The binder covers a surface made mostly of β-strands and neighboring loops on a DUF2442 domain-containing protein from Bacteroidota.

Target sequence: MNPRVSFVKYKPHHKLIVTFNNNEIKEFDLCKYLDYPVYEPLKDEAFCSKVTVKNGIVQWDDVIDIDPDIVYIESTPVLTHPFHV

Starting antibody Fv: VH: EVQLVESGGGLVQPGGSLRLSCAASGFTFMFSTFNWVRQAPGKGLEWVGEIWTKAYSYTTHYAESVKGRFTISRDDSKNSLYLQMNSLKTEDTAVYYCARMPVFIGNNDDEDLDKDPWGQGTTVTVSS VL: DIVMTQTPLSLSVTPGQPASISCKSSQSVIDVIGDNALNWVLQKPGQSPQRLIYEASNRDSGVPDRFSGSGSGTDFTLKISRVEAEDVGVYYCMQLLSPKTFGQGTKLEIK

Predicted structure:
């Protein structure tokens, strides 16, 4: 099973910094998803920045979320030395 | 309620040893790094050291003033943080605090991240 | 180690007046994800320290909006728009890169 998200932070220009429950830290780029109808509200950075995690799932509300396996697989590592919560 | 509680302070002679404990509750202990901070009487705050999570092999770092004499450890099954102090000097006299002090501040609706608690402190007096 | 320098070290303020505290670091405190690893911490008389501001400018929950943080990289400022009696204590900036370091502290008193 892929790790699930523990914490998420929004960064300008539709980037998410995510910490997984195995303590990996990765960056997820939302830009390619903004063209799908369900994700169109995320084009508004003020709304997008309210991202959170609930039950290991990155979401903005009860409707808009992202498949946790996609988040893990498509995120890229944040390299160099460790950085913790 | 997020809480940290230190214990184990006391009076000790120079060259002696003392072990401090910090008990945590109200959050997922194993995901967090932890820090010890001290404050000598009438002085400012001084960082003592830190311990990282299991994912980073519990790596520790120390202030130069305590390196080689102090050891930080943790027991994730007991939600507890420890400071072993050896070869104590009079300049180690201080109130010792444990604190989480996260660098990454992210969101999780299932965790209370708005608080960054410090314990109440425990007093260590090193005197002949 | 990154040296954190606060000015002034002591402040005496009439209630209702503003206060400003400067914190300068000897090196950039920007972390690997581009955020300022800088907190402002208050220690009220007889109490444990408490975090007020994280990432240079974000207020913790329950911190009044009269407190504001600003700056980036090496130069940081904490402002209190209208000082109240409950604001007395010692204010520390601290950087969170390893090894972590505190400024010397700024004692705020009411005149």
């Amino acid at each position: 099973m892929n790790p699930r998200v523990s914490f998420v932070k929004y960064k300008p220009h539709h980037k998410l910094i995510v910490t997984f429950n195995n303590n990996e830290i990765k960056e997820f780029d939302l830009c390619k998803y903004l063209d799908y109808p369900v994700y169109e509200p995320l084009k508004d950075e003020a709304f997008c920045s309210k991202v959170t995690v609930k039950n290991g799932i990155v979401q903005w509300d009860d409707v808009i979320d992202i498949d946790p396996d996609i988040v893990y697989i498509e995120s890229t590592p944040v390299l160099t030395h460790p950085f913790h919560v | 309620e997020v809480q940290l509680v230190e214990s184990g302070g006391g009076l000790v002679q120079p060259g002696g040893s003392l072990r401090l404990s910090c008990a945590a509750s109200g959050f997922t202990f194993m995901f967090s790094t932890f820090n010890w901070v001290r404050q000598a009487p009438g002085k400012g705050l001084e960082w003592v050291g830190e311990i990282w999570t299991k994912a980073y092999s519990y790596t520790t770092h120390y202030a130069e003033s305590v390196k080689g004499r102090f050891t930080i450890s943790r027991d994730d099954s007991k939600n507890s943080l420890y400071l072993q102090m050896n070869s104590l000097k009079t300049e180690d006299t201080a109130v010792y605090y444990c604190a989480r002090m996260p660098v990454f501040i992210g969101n999780n609706d299932d965790e209370d991240l708005d608080k960054d608690p410090w314990g109440q402190g425990t007093t260590v007096t090193v005197s002949s | 180690d990154i040296v954190m320098t606060q000015t002034p070290l002591s402040l005496s303020v009439t209630p209702g007046q503003p206060a400003s505290i400067s914190c300068k670091s000897s090196q950039s405190v920007i972390d690997v994800i581009g955020d300022n690893a800088l907190n402002w911490v208050l220690q009220k008389p007889g109490q444990s320290p408490q975090r007020l501001i994280y990432e240079a400018s974000n207020r913790d929950s329950g911190v009044p909006d009269r407190f504001s943080g600003s700056g980036s990289g090496t130069d940081f400022t904490l402002k209190i728009s209208r000082v109240e009696a409950e604001d007395v204590g010692v204010y520390y900036c601290m950087q969170l890169l390893s090894p972590k370091t505190f400024g010397q502290g700024t004692k705020l008193e009411i005149k």

Binder residues are marked HC (heavy chain) or LC (light chain), and unmarked residues belong to the target. Numbering runs sequentially along each chain rather than by an antibody scheme. All structures and changes in binding here are computed predictions, not laboratory measurements. Each variant is made from and compared with the parent sequence, the best design up to that point.

## HC Asn108

In CDR-H3, HC Asn108 hydrogen-bonds to the Ser6 backbone and rests against Phe7 and Val53. What follows from changing HC asparagine 108 to isoleucine?

The variant comes out far behind in the prediction, with no reliable placement on the target. Isoleucine's side chain cannot hydrogen-bond, so the loop probably loses an anchor.

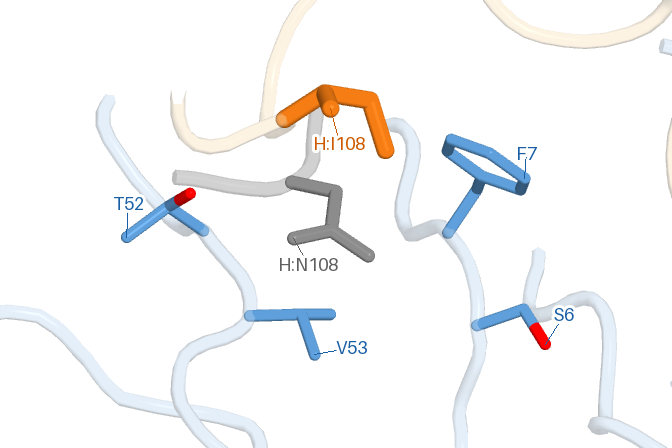
HC asparagine 108 (gray) to isoleucine (orange), overlaid on the parent's pose, with target Ser6, Phe7, Thr52 and Val53 in blue. Throughout, dashed lines are the polar contacts of just the one model drawn; the text goes by what most predictions agree on, which may be fewer bonds.

## LC Ile33

LC Ile33, in CDR-L1, touches Ile17 and hydrogen-bonds through its backbone to Lys11. Does changing LC isoleucine 33 to valine matter?

The prediction is about level, and isoleucine stays. Valine keeps both interactions, and HC Thr53 gains contact with Asn23. The missing methyl group appears dispensable.

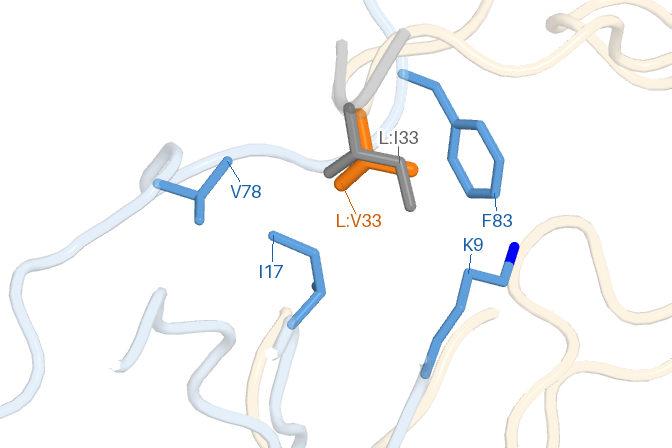
LC isoleucine 33 to valine, with target Lys9, Ile17, Val78 and Phe83.

## HC Asn107 and Asp109

In CDR-H3, HC Asn107 pairs backbones with Val8 and hydrogen-bonds to the Val51 backbone. HC Asp109 pairs backbones with Val53 and hydrogen-bonds to Thr52, which both residues touch. What of HC asparagine 107 to arginine together with HC aspartate 109 to proline?

This pair falls far behind, and its modelled position is uncertain. Proline lacks a backbone NH and arginine may be too long, so either could disrupt the pairing.

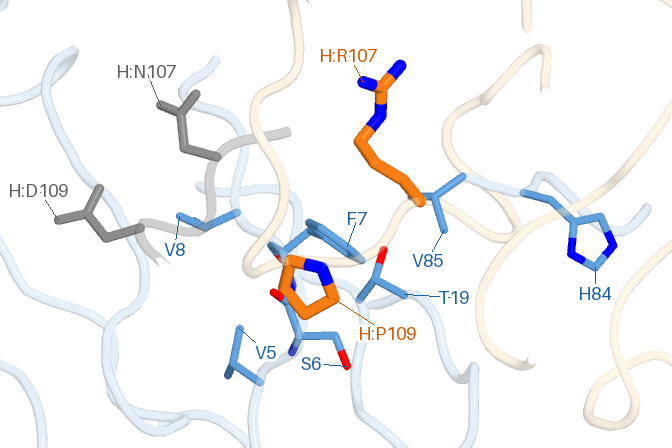
HC asparagine 107 to arginine and aspartate 109 to proline, overlaid on the parent's pose, with target Ser6, Phe7 and Val8.

## HC Asp109 and Asp114

While HC Asp109 engages Thr52 and Val53, HC Asp114 in the same loop has no lasting target contact. How does HC aspartate 109 to glutamate fare alongside HC aspartate 114 to lysine?

The combination comes out ahead in the prediction and becomes the parent sequence. HC Glu109 keeps the Val53 pairing and lies against Thr52 and Lys54, without the hydrogen bonds to Thr52. HC Lys114 and HC Ile105 now reach Phe7, which HC Phe104 leaves. Longer side chains may cover this surface better, but neither substitution can take sole credit.

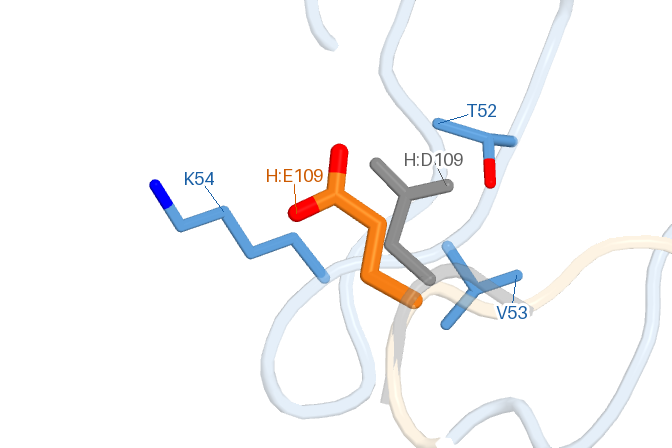
HC aspartate 109 to glutamate, with target Thr52, Val53 and Lys54.

## HC Ile105

With this CDR-H3 residue resting on Phe7, what does HC isoleucine 105 to proline do?

It puts the variant far behind. Proline makes no consistent contact, and HC Lys114 also loses Phe7, suggesting that the rigid ring bends this loop unfavorably.

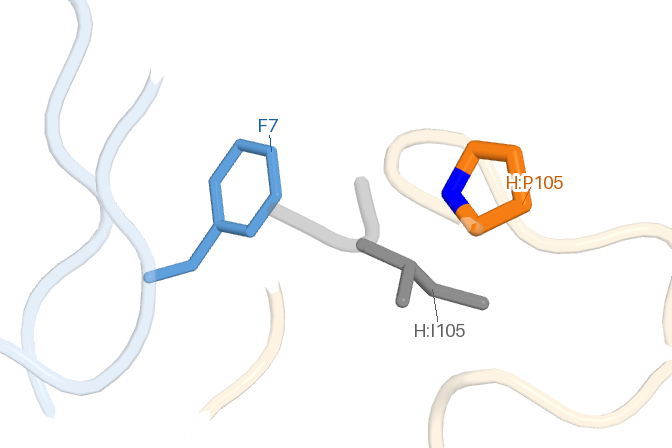
HC isoleucine 105 to proline, with target Phe7.

## LC Leu97

In CDR-L3, LC Leu97 meets Phe83 and Val85. Where does LC leucine 97 to threonine leave the design?

The two designs come out roughly even, so leucine remains. The smaller, polar threonine only grazes His84, which suggests that this hydrophobic contact with the target's tail contributes little.

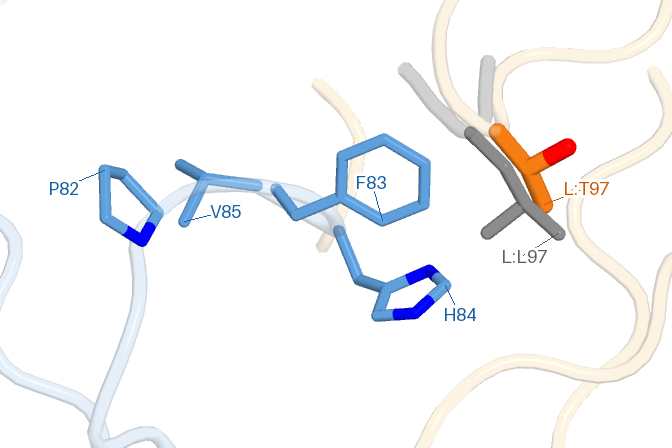
LC leucine 97 to threonine, with target Pro82, Phe83, His84 and Val85.

## HC Phe31 and Phe104

HC Phe31 in CDR-H1 touches Asn21, while HC Phe104 in CDR-H3 meets Ile25, Pro82 and Phe83. What happens with HC phenylalanine 31 to asparagine plus HC phenylalanine 104 to methionine?

The prediction hardly moves, and neither is kept. HC Asn31 adds a hydrogen bond to the Asn21 backbone, HC Met104 lies against Phe7, Lys9 and Ile17, and HC Ala55 loses Asn22. Gains and losses may cancel.

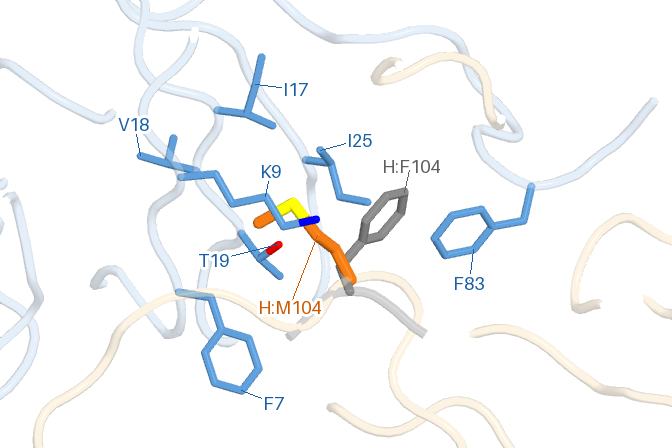
HC phenylalanine 104 to methionine, with target Phe7, Lys9, Ile17, Ile25 and Phe83.

## HC Pro102

HC Pro102, early in CDR-H3, has no stable target contact. What comes of HC proline 102 to isoleucine?

The prediction places this variant ahead, making it the parent sequence. Isoleucine only brushes Phe7, which explains little. Removing proline's backbone constraint may let the loop settle better.

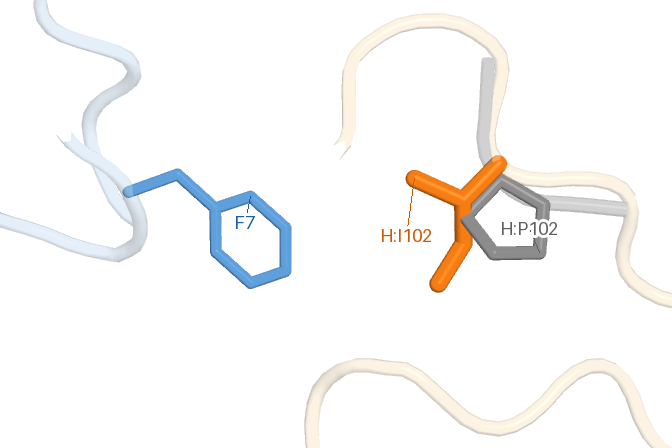
HC proline 102 to isoleucine, with target Phe7.

## HC Asn108

HC Asn108 still bonds to the Ser6 backbone beside Phe7 and Val53. How does HC asparagine 108 to aspartate compare?

Despite its similar shape, aspartate lands far behind. It merely skims Arg4, Asn55 and Gly56, and HC Glu109 loses Thr52. Like isoleucine, it lacks a side-chain hydrogen-bond donor, probably the feature this position needs.

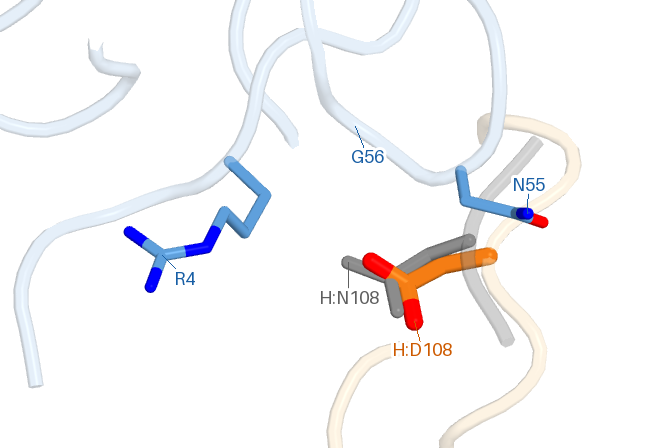
HC asparagine 108 to aspartate, with the parent overlaid on the new pose, and target Arg4, Asn55 and Gly56.

## HC Lys114

HC Lys114 lies against Phe7. What is the effect of HC lysine 114 to asparagine?

The variant trails far behind in the prediction. Asparagine still touches Phe7, though LC Ile33 loses Val78. Lysine's long, positively charged side chain may suit the aromatic ring better than a short amide.

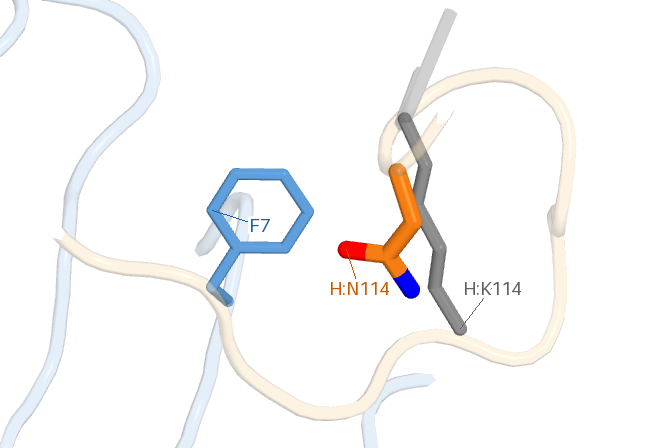
HC lysine 114 to asparagine, with target Phe7.

## HC Trp52 and Gly106

HC Trp52 in CDR-H2 contacts Phe83, and HC Gly106 in CDR-H3 lightly touches Phe7, Val8 and Lys9. What about HC tryptophan 52 to tyrosine with HC glycine 106 to glutamine?

Together they come out far behind. HC Tyr52 meets Pro82, while HC Gln106 presses on Phe7, Val8 and Lys9 and hydrogen-bonds to Thr19 and the Ile17 backbone. However, HC Tyr56 loses Asn23 and HC Asn108 loses Val53. Glutamine's bulk may displace these contacts, although the two substitutions cannot be separated.

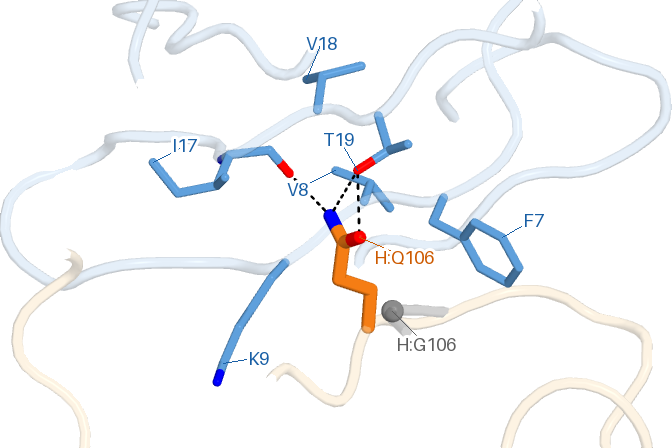
HC glycine 106 to glutamine, with target Phe7, Val8, Lys9, Ile17 and Thr19.

## HC Lys114

The parent sequence still sets HC Lys114 against Phe7. How does HC lysine 114 to valine perform?

Valine ends up far behind, although it touches Phe7 and HC Tyr56 gains His81. Contacts alone do not explain this. As with asparagine, the missing length or charge is the likely cause.

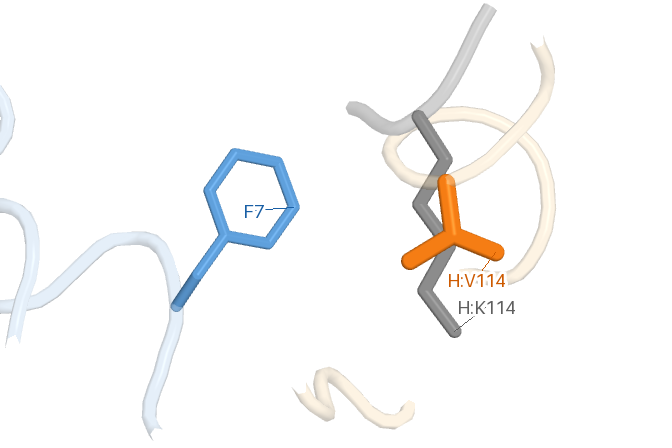
HC lysine 114 to valine, with target Phe7.

## HC Leu113

Neighboring HC Leu113 also rests on Phe7. What results from HC leucine 113 to aspartate?

The prediction puts it far behind the parent sequence. Aspartate remains against Phe7, where a carboxylate probably sheds water without gaining a polar partner.

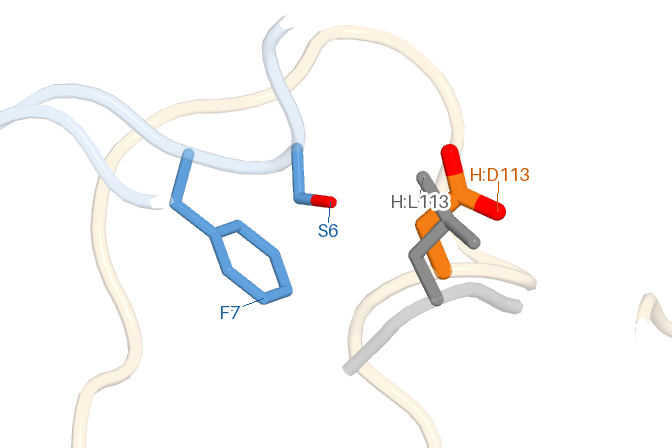
HC leucine 113 to aspartate, with target Ser6 and Phe7.

## HC Asn107

HC Asn107 bonds to the backbones of Val8 and Val51 and touches Thr52. What does HC asparagine 107 to isoleucine bring?

This variant drops far behind. The Val8 pairing and Thr52 contact survive, but the bond to Val51 disappears, suggesting that the side-chain amide is an important anchor.

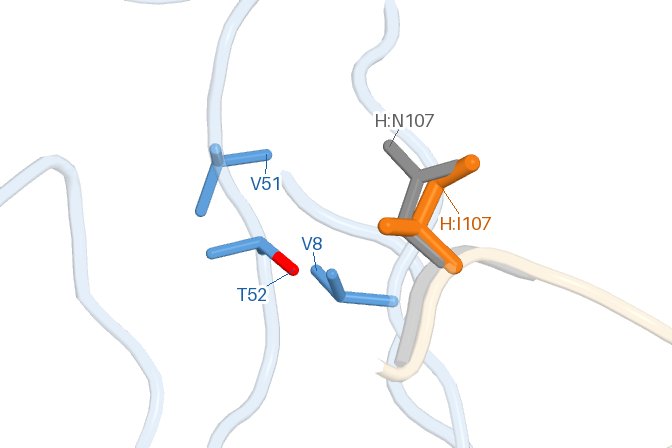
HC asparagine 107 to isoleucine, with target Val8, Val51 and Thr52.

## HC Ile105

HC Ile105 contacts Phe7 in the current parent sequence. How does HC isoleucine 105 to proline fare here?

This time it comes out ahead in the prediction and is carried forward. The HC Pro105 backbone hydrogen-bonds to Lys9, HC Ile102 settles on Phe7 and HC Thr59 gains Pro82, while LC Ile33 loses Val78. The only sequence difference from the earlier attempt is isoleucine at HC 102, so the loop may favor this proline only once the other is gone.

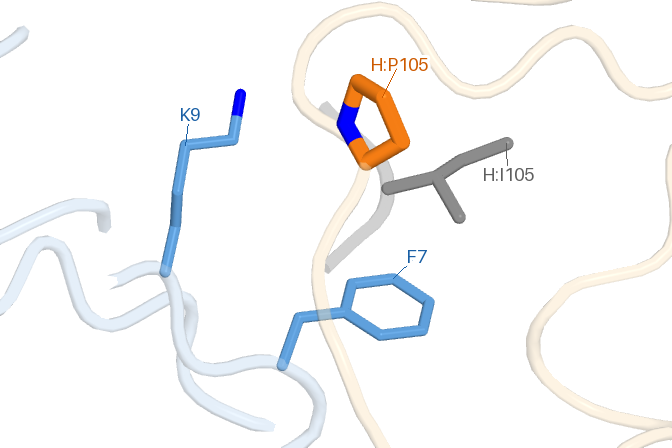
HC isoleucine 105 to proline, with target Phe7 and Lys9.

## HC Gly106

HC Gly106 now just grazes Phe7 and Val8. What follows from HC glycine 106 to methionine?

The variant comes out behind. Methionine contacts Phe7, Val8, Lys9, Ile17 and Val18, but the binder shifts, and its CDR-H1 and CDR-H2 lose interactions with Asn22 and Asn23. As with glutamine, a large side chain seems to fit only at a cost elsewhere.

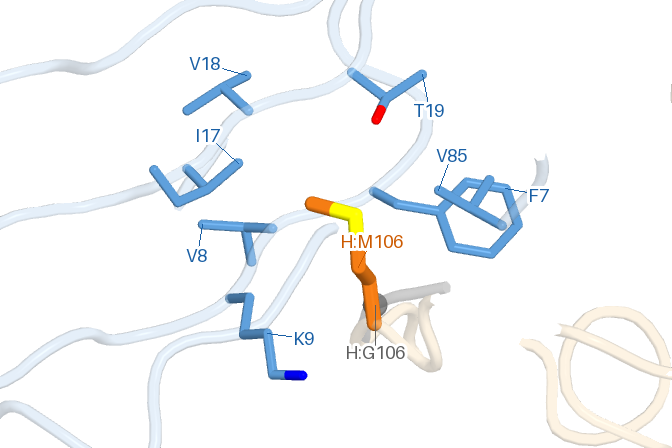
HC glycine 106 to methionine, with target Phe7, Val8, Lys9, Ile17 and Val18.

## HC Phe104 and Leu113

HC Phe104 now sits against Ile25 and Leu79, and HC Leu113 only brushes Phe7. Where does HC phenylalanine 104 to leucine land when paired with HC leucine 113 to aspartate?

The pair finishes far behind. HC Leu104 meets Ile25 and Pro82, HC Asp113 skims Phe7, and HC Trp52 and HC Thr59 lose Pro82. Aspartate is the likelier culprit, given its effect alone, though leucine may contribute.

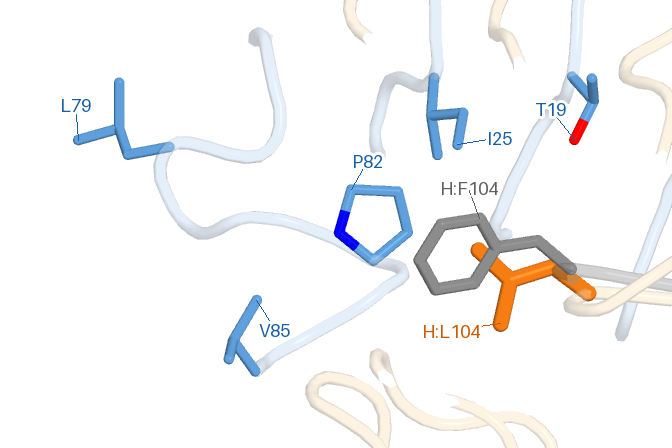
HC phenylalanine 104 to leucine, with target Ile25, Leu79 and Pro82.

## LC Gly34

In CDR-L1, LC Gly34 makes glancing contact with Lys11. What does LC glycine 34 to asparagine change?

It leaves the design far behind in the prediction. Asparagine only grazes Lys9 and Lys11, while HC contacts with Asn22, Asn23 and Pro82 are lost. The local contacts offer little explanation, but glycine may permit a turn that helps seat the whole binder.

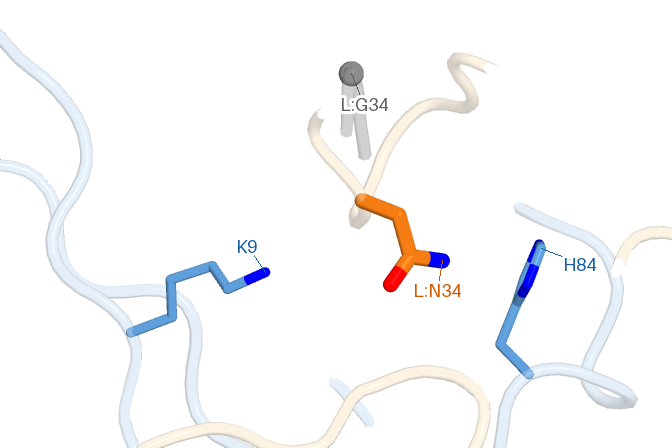
LC glycine 34 to asparagine, with the parent overlaid on the new pose, and target Lys9 and His84.

## The resulting design

The best design carries four HC substitutions: proline 102 to isoleucine, isoleucine 105 to proline, aspartate 109 to glutamate and aspartate 114 to lysine. It comes out far ahead of the start in the prediction, with a confidently modelled interface.

Final sequence: VH: EVQLVESGGGLVQPGGSLRLSCAASGFTFMFSTFNWVRQAPGKGLEWVGEIWTKAYSYTTHYAESVKGRFTISRDDSKNSLYLQMNSLKTEDTAVYYCARMIVFPGNNEDEDLKKDPWGQGTTVTVSS VL: DIVMTQTPLSLSVTPGQPASISCKSSQSVIDVIGDNALNWVLQKPGQSPQRLIYEASNRDSGVPDRFSGSGSGTDFTLKISRVEAEDVGVYYCMQLLSPKTFGQGTKLEIK

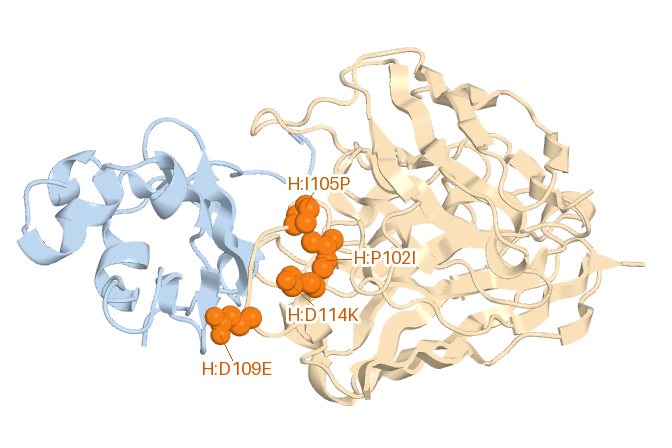
The final complex, with the target pale blue, the binder pale orange and side chains that differ from the start as orange spheres.

## What this target wants

The predictions favor a CDR-H3 that hydrogen-bonds to the target's backbone, with asparagine at HC 107 and HC 108 and backbone pairing between HC Glu109 and Val53. Around Phe7, they favor hydrophobic side chains at HC 102 and HC 113 and a long, positive lysine at HC 114. Proline helps at HC 105 when HC 102 is isoleucine, but hurts when that position is also proline.

In the model, LC Asp35 forms salt bridges with Lys9 and Lys11, and LC Glu55 with Lys9, while aromatic HC Trp52 and HC Tyr56 cover Leu79 and Pro82, though none is tested alone. LC 33 and LC 97 tolerate smaller residues, and HC 31 and HC 104 tolerate a joint substitution.

For predicted binding, avoid removing either anchoring amide, placing aspartate beside Phe7, shortening HC Lys114, or adding bulk at HC Gly106 or LC Gly34, even where a larger residue offers more contact.